The starting design was a 73-residue minibinder of three helices, the first two of which lay across the strands and adjoining loops of its target, a bacterial VOC family protein. All structures and binding effects described here came from computation rather than experiment.

Target sequence: MIDHVGLDVRDYQKSLAFYRKALAPLDYELIVEIQGWAGFGRGGVPTFWIRGGRQTSQAVHIALRAKSREQVGAFHAAALAAGGRDNGEPGPRPHEHDYGAFVEDPDGHNIEAVCGEPA

Starting binder sequence: GSSSADRRRAQRRFFAILAEFLEEAEERRVSSEVIFEFLGEASRLLAEVLENGEDPEARARELRRFMEEILGR

This is the structural model for those sequences.
């Protein structure tokens, strides 16, 4: 179980705008901006953080739990509209019994929304 | 269940402590690992207040003690 996530991003304002749009379908909201950090989360608690002005050495993969296939699709559409790069259309992942979609953020981080496949 | 105003007041208290920490971390050149450790603890304690109804003052004092501990390493 992941308690929280922190990502270094090169362009704070660009990534802030991206994540505000991309994470909204997953019920994340921008909770706080403070001293070059932005915290996104649910229920008023920031758990997904970005920090600007840093060069990242390697892209990371983060999967966020979605409540439904509809949320997965909405995430994918919103992230693309926000300027992300398509990295996997919404669809079943048969080997893993999941339904997921992937978009790369402005720094090349691979962001996935995934939900368990209904019976 | 706290009121919307109570929730925002608790958040502001925690974020004021976070602002103090981040200023000190910059001055002392604290590592990213230490900063993320603090962010994690701040999130956990705030969740206890907002989700579990714990006392905001007590949790804020706990976060301040953690700030002092982690900066004193």

On binder helix 1, Arg7 and Gln11 hydrogen-bonded to the target backbone at Gly43 and Gly44, while Phe15, Leu18, Ala19 and Leu22 covered a largely nonpolar patch around target Ile34. On helix 2, Ile35, Phe36 and Leu39 gathered around target Trp37, flanked by hydrogen bonds from Ser32 to target Arg51 and from Ser43 to the backbone of target Pro46. Binder Leu46, Ala47 and Leu50 lined the target loop at Gly44 and Val45. This design was the initial reference, and each variant was built on and compared with the reference of the time.

With p.Ala19Val/p.Leu39Lys, predicted affinity fell sharply. Binder Ala19 had rested against target Ile34, and Leu39 against target Trp37 and Trp49. The variant could not be placed reliably, so crowding by valine and the cost of burying lysine's charge remained only possible explanations.

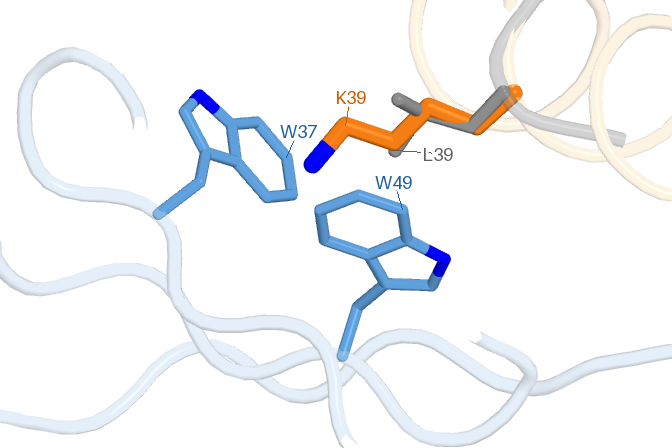
Binder p.Leu39Lys beside target Trp37 and Trp49, with the old side chain in gray, the new one in orange and target residues in blue. These views use one predicted model apiece and draw its polar contacts as dashes; the text follows the consensus of the predictions, so the two can differ.

The variant p.Phe36Gly/p.Ala47Glu/p.Leu50Phe left predicted affinity about the same and was not retained. Binder Gly36 kept a backbone hydrogen bond to target His4 but lost the ring's contacts with Gly6 and Trp37, and Glu47 only grazed target Val45. Binder Phe50 spread over target Gly43, Gly44 and Val45, possibly offsetting those losses.

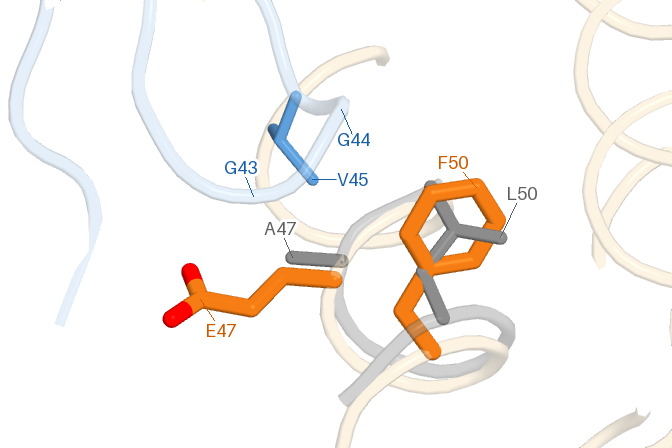
Binder p.Ala47Glu/p.Leu50Phe with target Gly43, Gly44 and Val45.

For p.Ser32Gln/p.Phe36Ser, predicted binding was essentially unchanged, and the reference stood. Binder Gln32 preserved the hydrogen bond to target Arg51, while Ser36 exchanged aromatic packing for an additional hydrogen bond to target His4. This suggested that position 36 could accommodate a polar group.

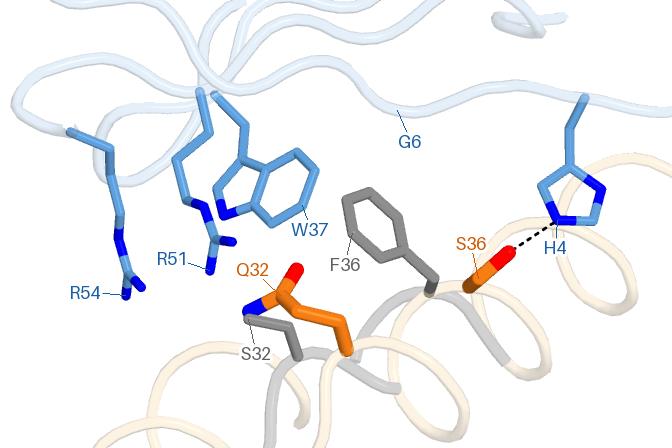
Binder p.Ser32Gln/p.Phe36Ser with target His4, Gly6, Trp37 and Arg51.

The variant p.Ala19Trp/p.Leu50Gly was predicted to bind more weakly, and its position on the target was uncertain. Tryptophan may have been too large for the space alanine occupied beside target Ile34 and Gln35, while glycine removed the side chain that had covered target Gly44.

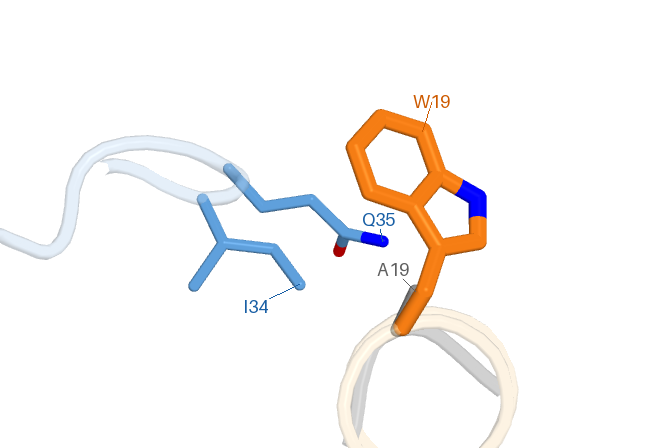
Binder p.Ala19Trp beside target Ile34 and Gln35.

Introducing p.Leu22Ser/p.Leu39Ile/p.Gly40Ser/p.Ser43Met lowered predicted affinity greatly. No dependable arrangement emerged. Both binder leucines had touched target Trp37, and methionine lacked the hydroxyl with which Ser43 could bond to the target backbone, so several losses may have combined.

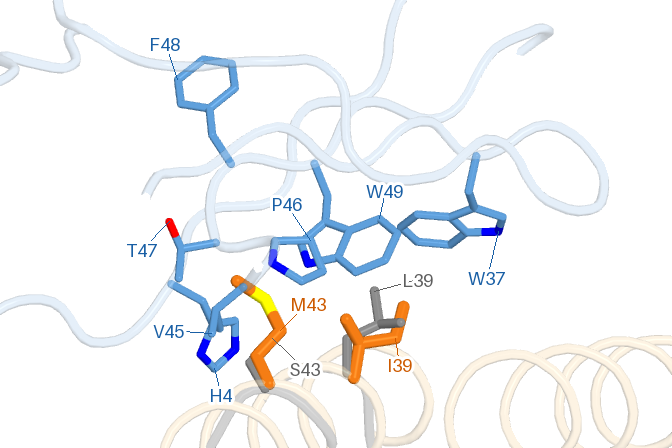
Binder p.Leu39Ile/p.Ser43Met, overlaid on the reference pose, with target Trp37, Pro46 and Trp49.

With p.Leu22Met/p.Ser32Gln, predicted affinity fell. Binder Met22 still met target Ile34 and Trp37 but no longer Gln35, whereas Gln32 both bonded to and lay against target Arg51. Because Gln32 had appeared earlier in a neutral variant, the more flexible methionine was the likelier cause, although it was not tested alone.

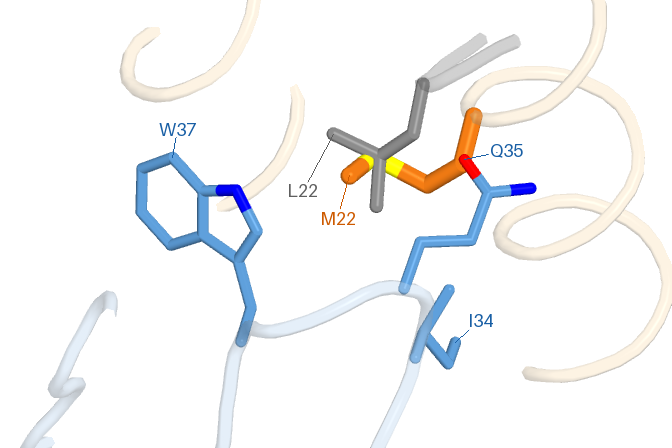
Binder p.Leu22Met with target Ile34, Gln35 and Trp37.

The pair p.Leu39Pro/p.Leu50Met weakened predicted binding. Binder Pro39 remained against target Trp37 and Trp49, and Met50 reached target Val45 as well as Gly44. Binder Phe36, however, lost its backbone hydrogen bond to target His4 and picked up contacts with Asp8 and Arg51, a shift consistent with proline distorting helix 2.

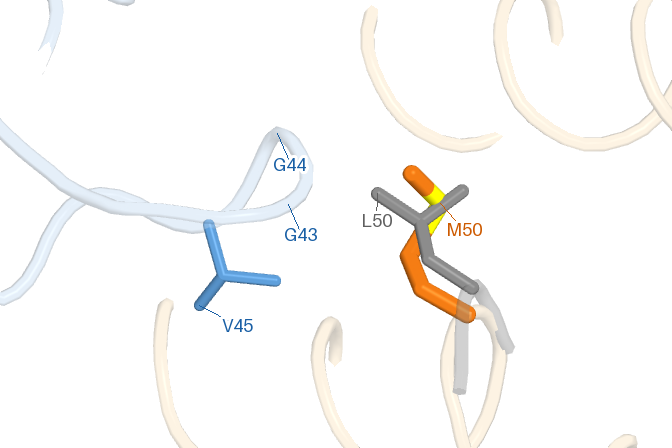
Binder p.Leu50Met beside target Gly43, Gly44 and Val45.

The variant p.Ser32Asp/p.Leu39Lys/p.Glu41Arg was predicted to bind more weakly. Binder Asp32 formed a salt bridge with target Arg51, and position 41 had no persistent contact before or after. Lys39 lay against target Trp37 and Trp49, where replacing leucine with a charged residue may have cost more than the salt bridge returned.

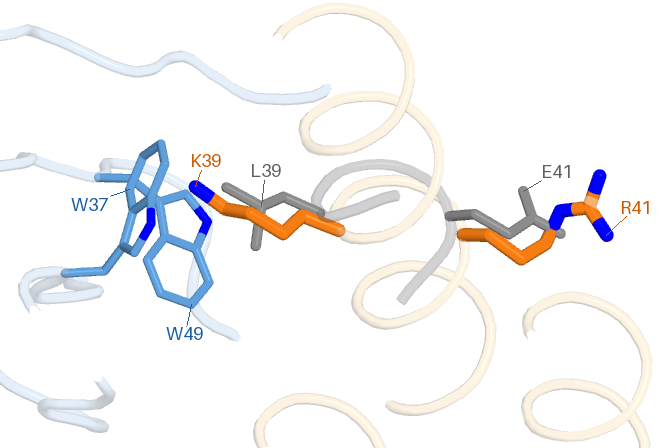
Binder p.Leu39Lys/p.Glu41Arg, shown with target Trp37 and Trp49.

With p.Gly1Ser/p.Ala19Gly/p.Ser43Glu, predicted affinity rose, and this variant became the reference. Where binder Ser43 had bonded to the target backbone, the longer Glu43 lay along target Pro46 and Thr47 and hydrogen-bonded to Trp49, whose ring NH suits a carboxylate. This was the most plausible source of the gain, since Ser1 made no lasting contact and Gly19 only brushed target Ile34 and Gln35, but the mutations were not separated.

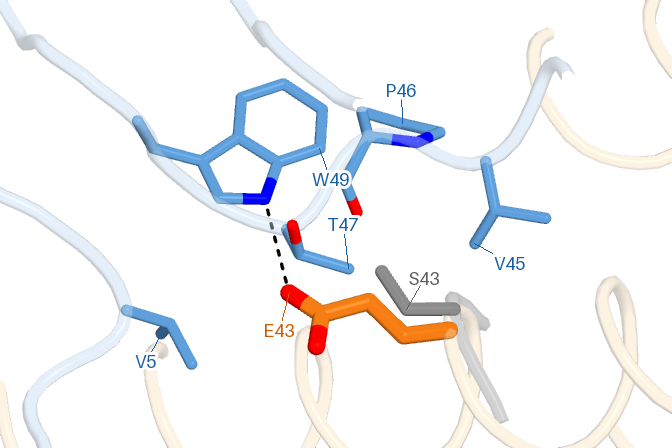
Binder p.Ser43Glu with target Val45, Pro46, Thr47 and Trp49.

The combination p.Arg7His/p.Ser32Trp/p.Leu50Thr produced a large fall in predicted affinity and no trustworthy placement. It replaced the binder's hydrogen-bonding partners for target Gly43 and Arg51 and shortened the side chain over target Gly44, perhaps loosening both ends of the interface at once.

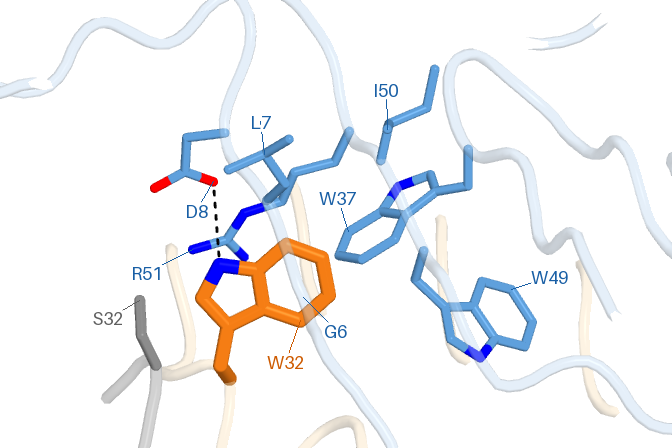
Binder p.Ser32Trp with target Asp8, Trp37, Trp49 and Arg51.

The variant p.Phe15Gln/p.Leu39Glu was predicted to bind far more weakly. Binder Phe15 had covered target Ile31, Val32 and Pro46, and Leu39 had met target Trp37 and Trp49. Polar replacements probably suited these hydrophobic surfaces poorly, although the modelled complex was too uncertain to show new contacts.

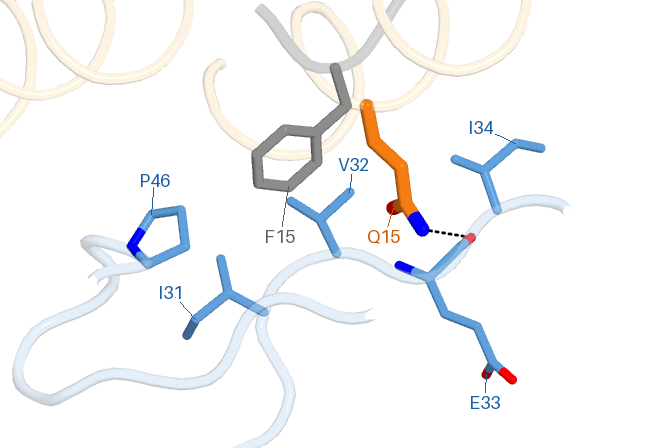
Binder p.Phe15Gln with target Ile31, Val32, Ile34 and Pro46.

After p.Glu23Lys/p.Glu43Ala, predicted affinity fell. Binder position 23 only skimmed target Gln35 with either charge. Ala43, by contrast, gave up the hydrogen bond to target Trp49 and the close fit along Pro46 and Thr47, supporting the inference that the glutamate mattered.

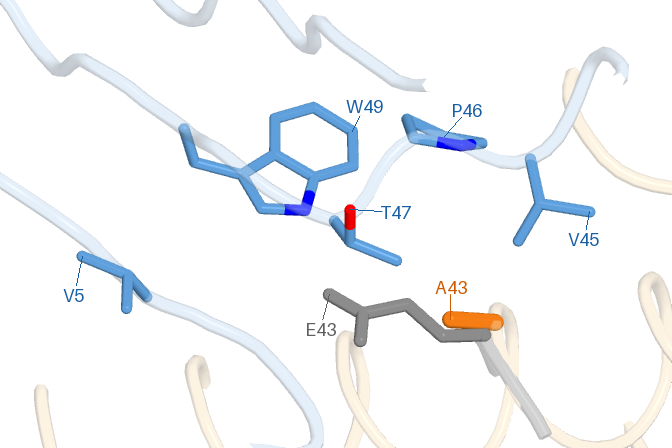
Binder p.Glu43Ala with target Val45, Pro46, Thr47 and Trp49.

The variant p.Ser32Asp/p.Gly40Ala was predicted to bind more tightly and was carried forward as the reference. Binder Asp32 turned the hydrogen bond with target Arg51 into a salt bridge, despite the nearby like charge of target Asp8, and this time Leu39 was intact. Ala40 made no consistent contact but may have stabilized helix 2, as alanine favors helices more than glycine does.

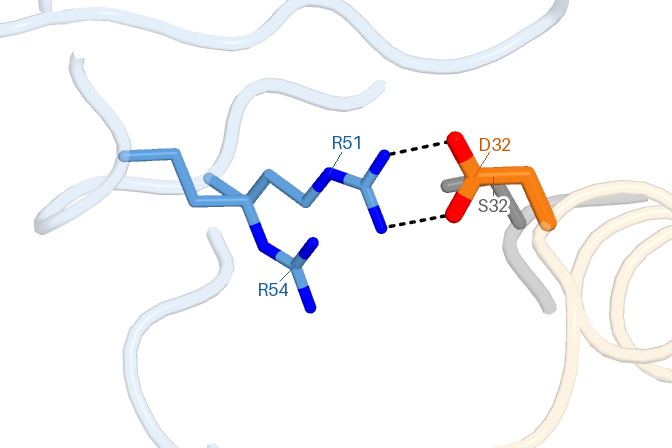
Binder p.Ser32Asp beside target Arg51 and Arg54.

With p.Glu23Lys/p.Phe36His/p.Phe66Leu/p.Glu68Arg, predicted affinity rose, and all four mutations entered the reference. Binder His36 kept a ring against target His4, Gly6 and Trp37 while adding a hydrogen bond to His4, which binder Leu39 now also touched. Lys23 stayed marginal, and positions 66 and 68 on helix 3 had no stable target contact. The histidine was therefore the likeliest contributor, though indirect effects could not be excluded.

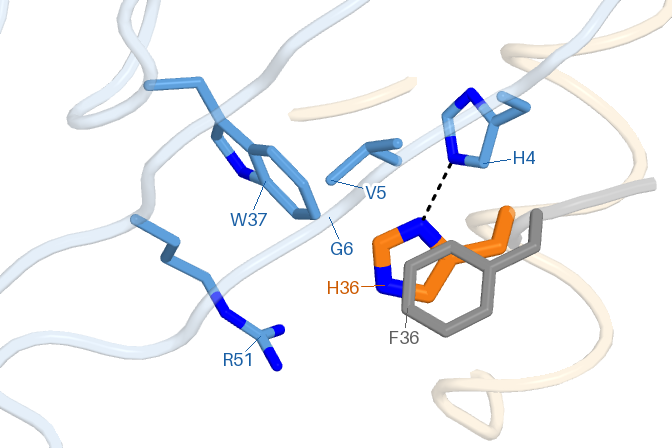
Binder p.Phe36His with target His4, Gly6 and Trp37.

For p.Lys23Thr/p.Glu26Arg/p.Asp32Ser, predicted affinity dropped steeply, and no reliable complex was obtained. Binder positions 23 and 26 had made little or no contact, which pointed to the loss of the Asp32 salt bridge with target Arg51. Serine had been compatible with earlier references, however, so the other mutations may have shared in the effect.

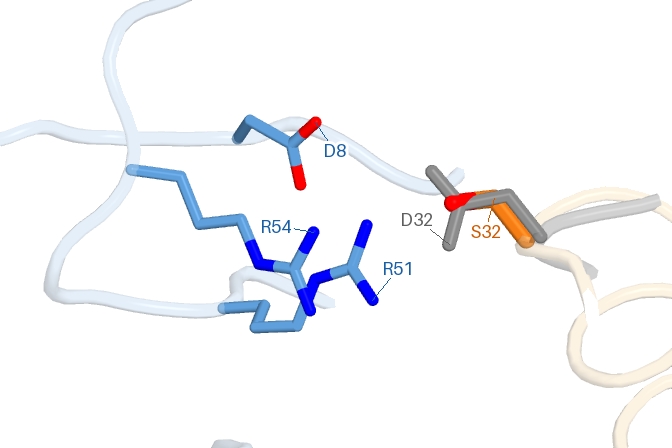
Binder p.Asp32Ser, overlaid on the reference pose, with target Asp8, Arg51 and Arg54.

The double reversion p.His36Phe/p.Glu43Ser was predicted to bind much more weakly. In the reference, binder His36 and Glu43 both hydrogen-bonded to target His4, and Glu43 also to Trp49. These bonds disappeared, as did the contact of binder Leu39 with target His4. A restored bond from Ser43 to the target backbone and a new salt bridge from Asp32 to target Arg54 apparently did not compensate.

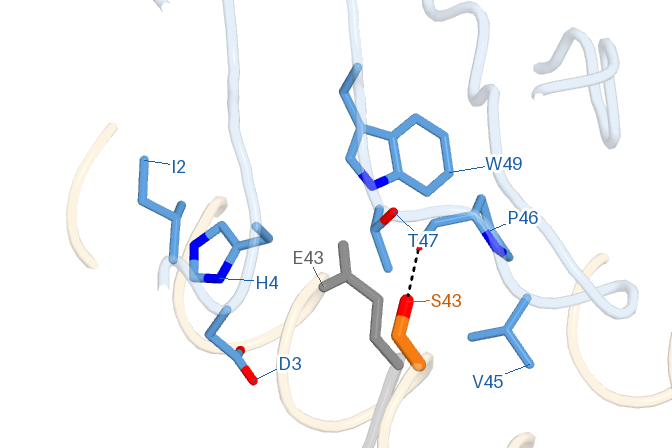
Binder p.Glu43Ser with target His4, Pro46, Thr47 and Trp49.

With p.Gly19Ser/p.His36Val/p.Arg44Leu, predicted affinity fell substantially. Binder positions 19 and 44 remained peripheral. Val36 still touched target His4 but could not hydrogen-bond through its side chain and no longer reached Gly6 or Trp37. Binder Glu43 also lost its bond to His4, and Leu39 its contact there, suggesting that these interactions depended on one another.

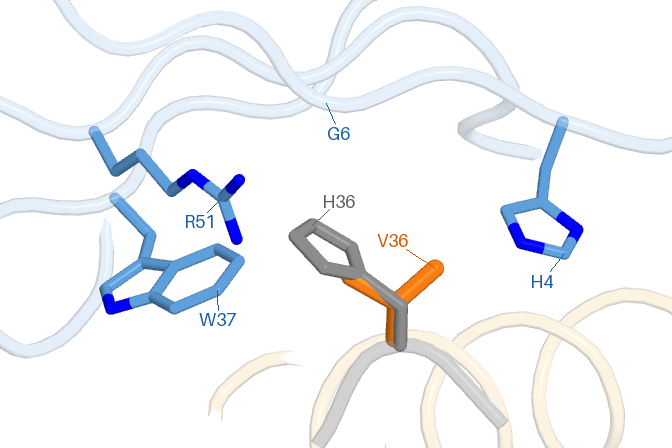
Binder p.His36Val with target His4, Gly6 and Trp37.

The variant p.Leu18Val/p.Asp32Trp/p.Ala40Leu/p.Leu46Tyr was predicted to bind far more weakly and could not be positioned with confidence. Tryptophan removed the charge paired with target Arg51. In the reference, binder Ala40 sat against target His4 and Leu46 against target Val45, so larger residues may have crowded both sites.

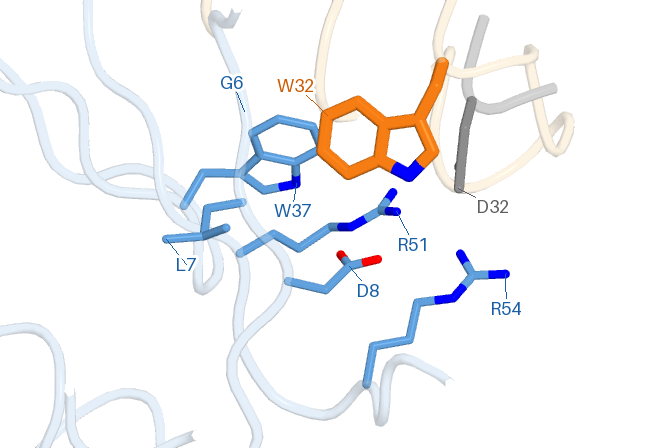
Binder p.Asp32Trp with target Asp8, Trp37, Arg51 and Arg54.

The best design overall carried p.Gly1Ser/p.Ala19Gly/p.Glu23Lys/p.Ser32Asp/p.Phe36His/p.Gly40Ala/p.Ser43Glu/p.Phe66Leu/p.Glu68Arg. It was predicted to bind far more tightly than the starting design, with a confidently modelled interface.

Final binder sequence: SSSSADRRRAQRRFFAILGEFLKEAEERRVSDEVIHEFLAEAERLLAEVLENGEDPEARARELRRLMREILGR

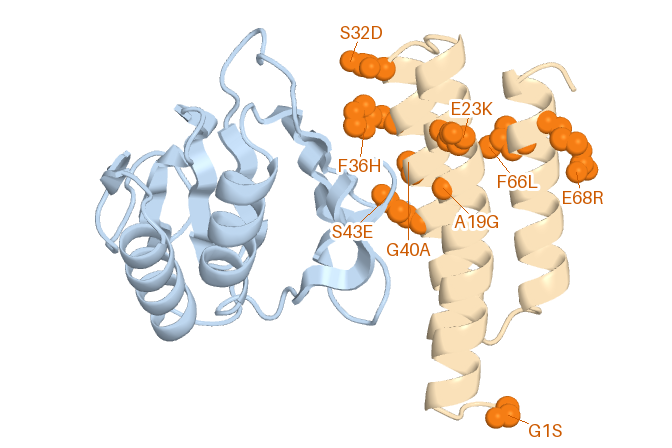
The final complex, with the target in pale blue, the binder in pale orange and side chains that differ from the start as orange spheres.

Taken together, the predictions favored a hydrophobic center with well-matched polar groups alongside it. Binder Phe15 covered target Ile31, Val32 and Pro46, while Leu22, Ile35 and Leu39 surrounded target Trp37, with Leu39 also reaching Trp49. The target loop from Gly43 to Val45 was held by hydrogen bonds from binder Arg7 and Gln11 and by the nonpolar Leu46 and Leu50. On helix 2, the preferred residues were aspartate at 32 to pair with target Arg51, histidine at 36 to offer both a ring and a hydrogen bond to target His4, a small alanine at 40, and glutamate at 43 to span target His4 and Trp49.

The predictions disfavored variants with charge or proline at binder position 39, polar replacements at 15 or 22, tryptophan at 32, added bulk at 19 or 40, or loss of the hydrogen bonds around target His4 once these had formed. Because every variant combined mutations, each of these single-position preferences remained an inference.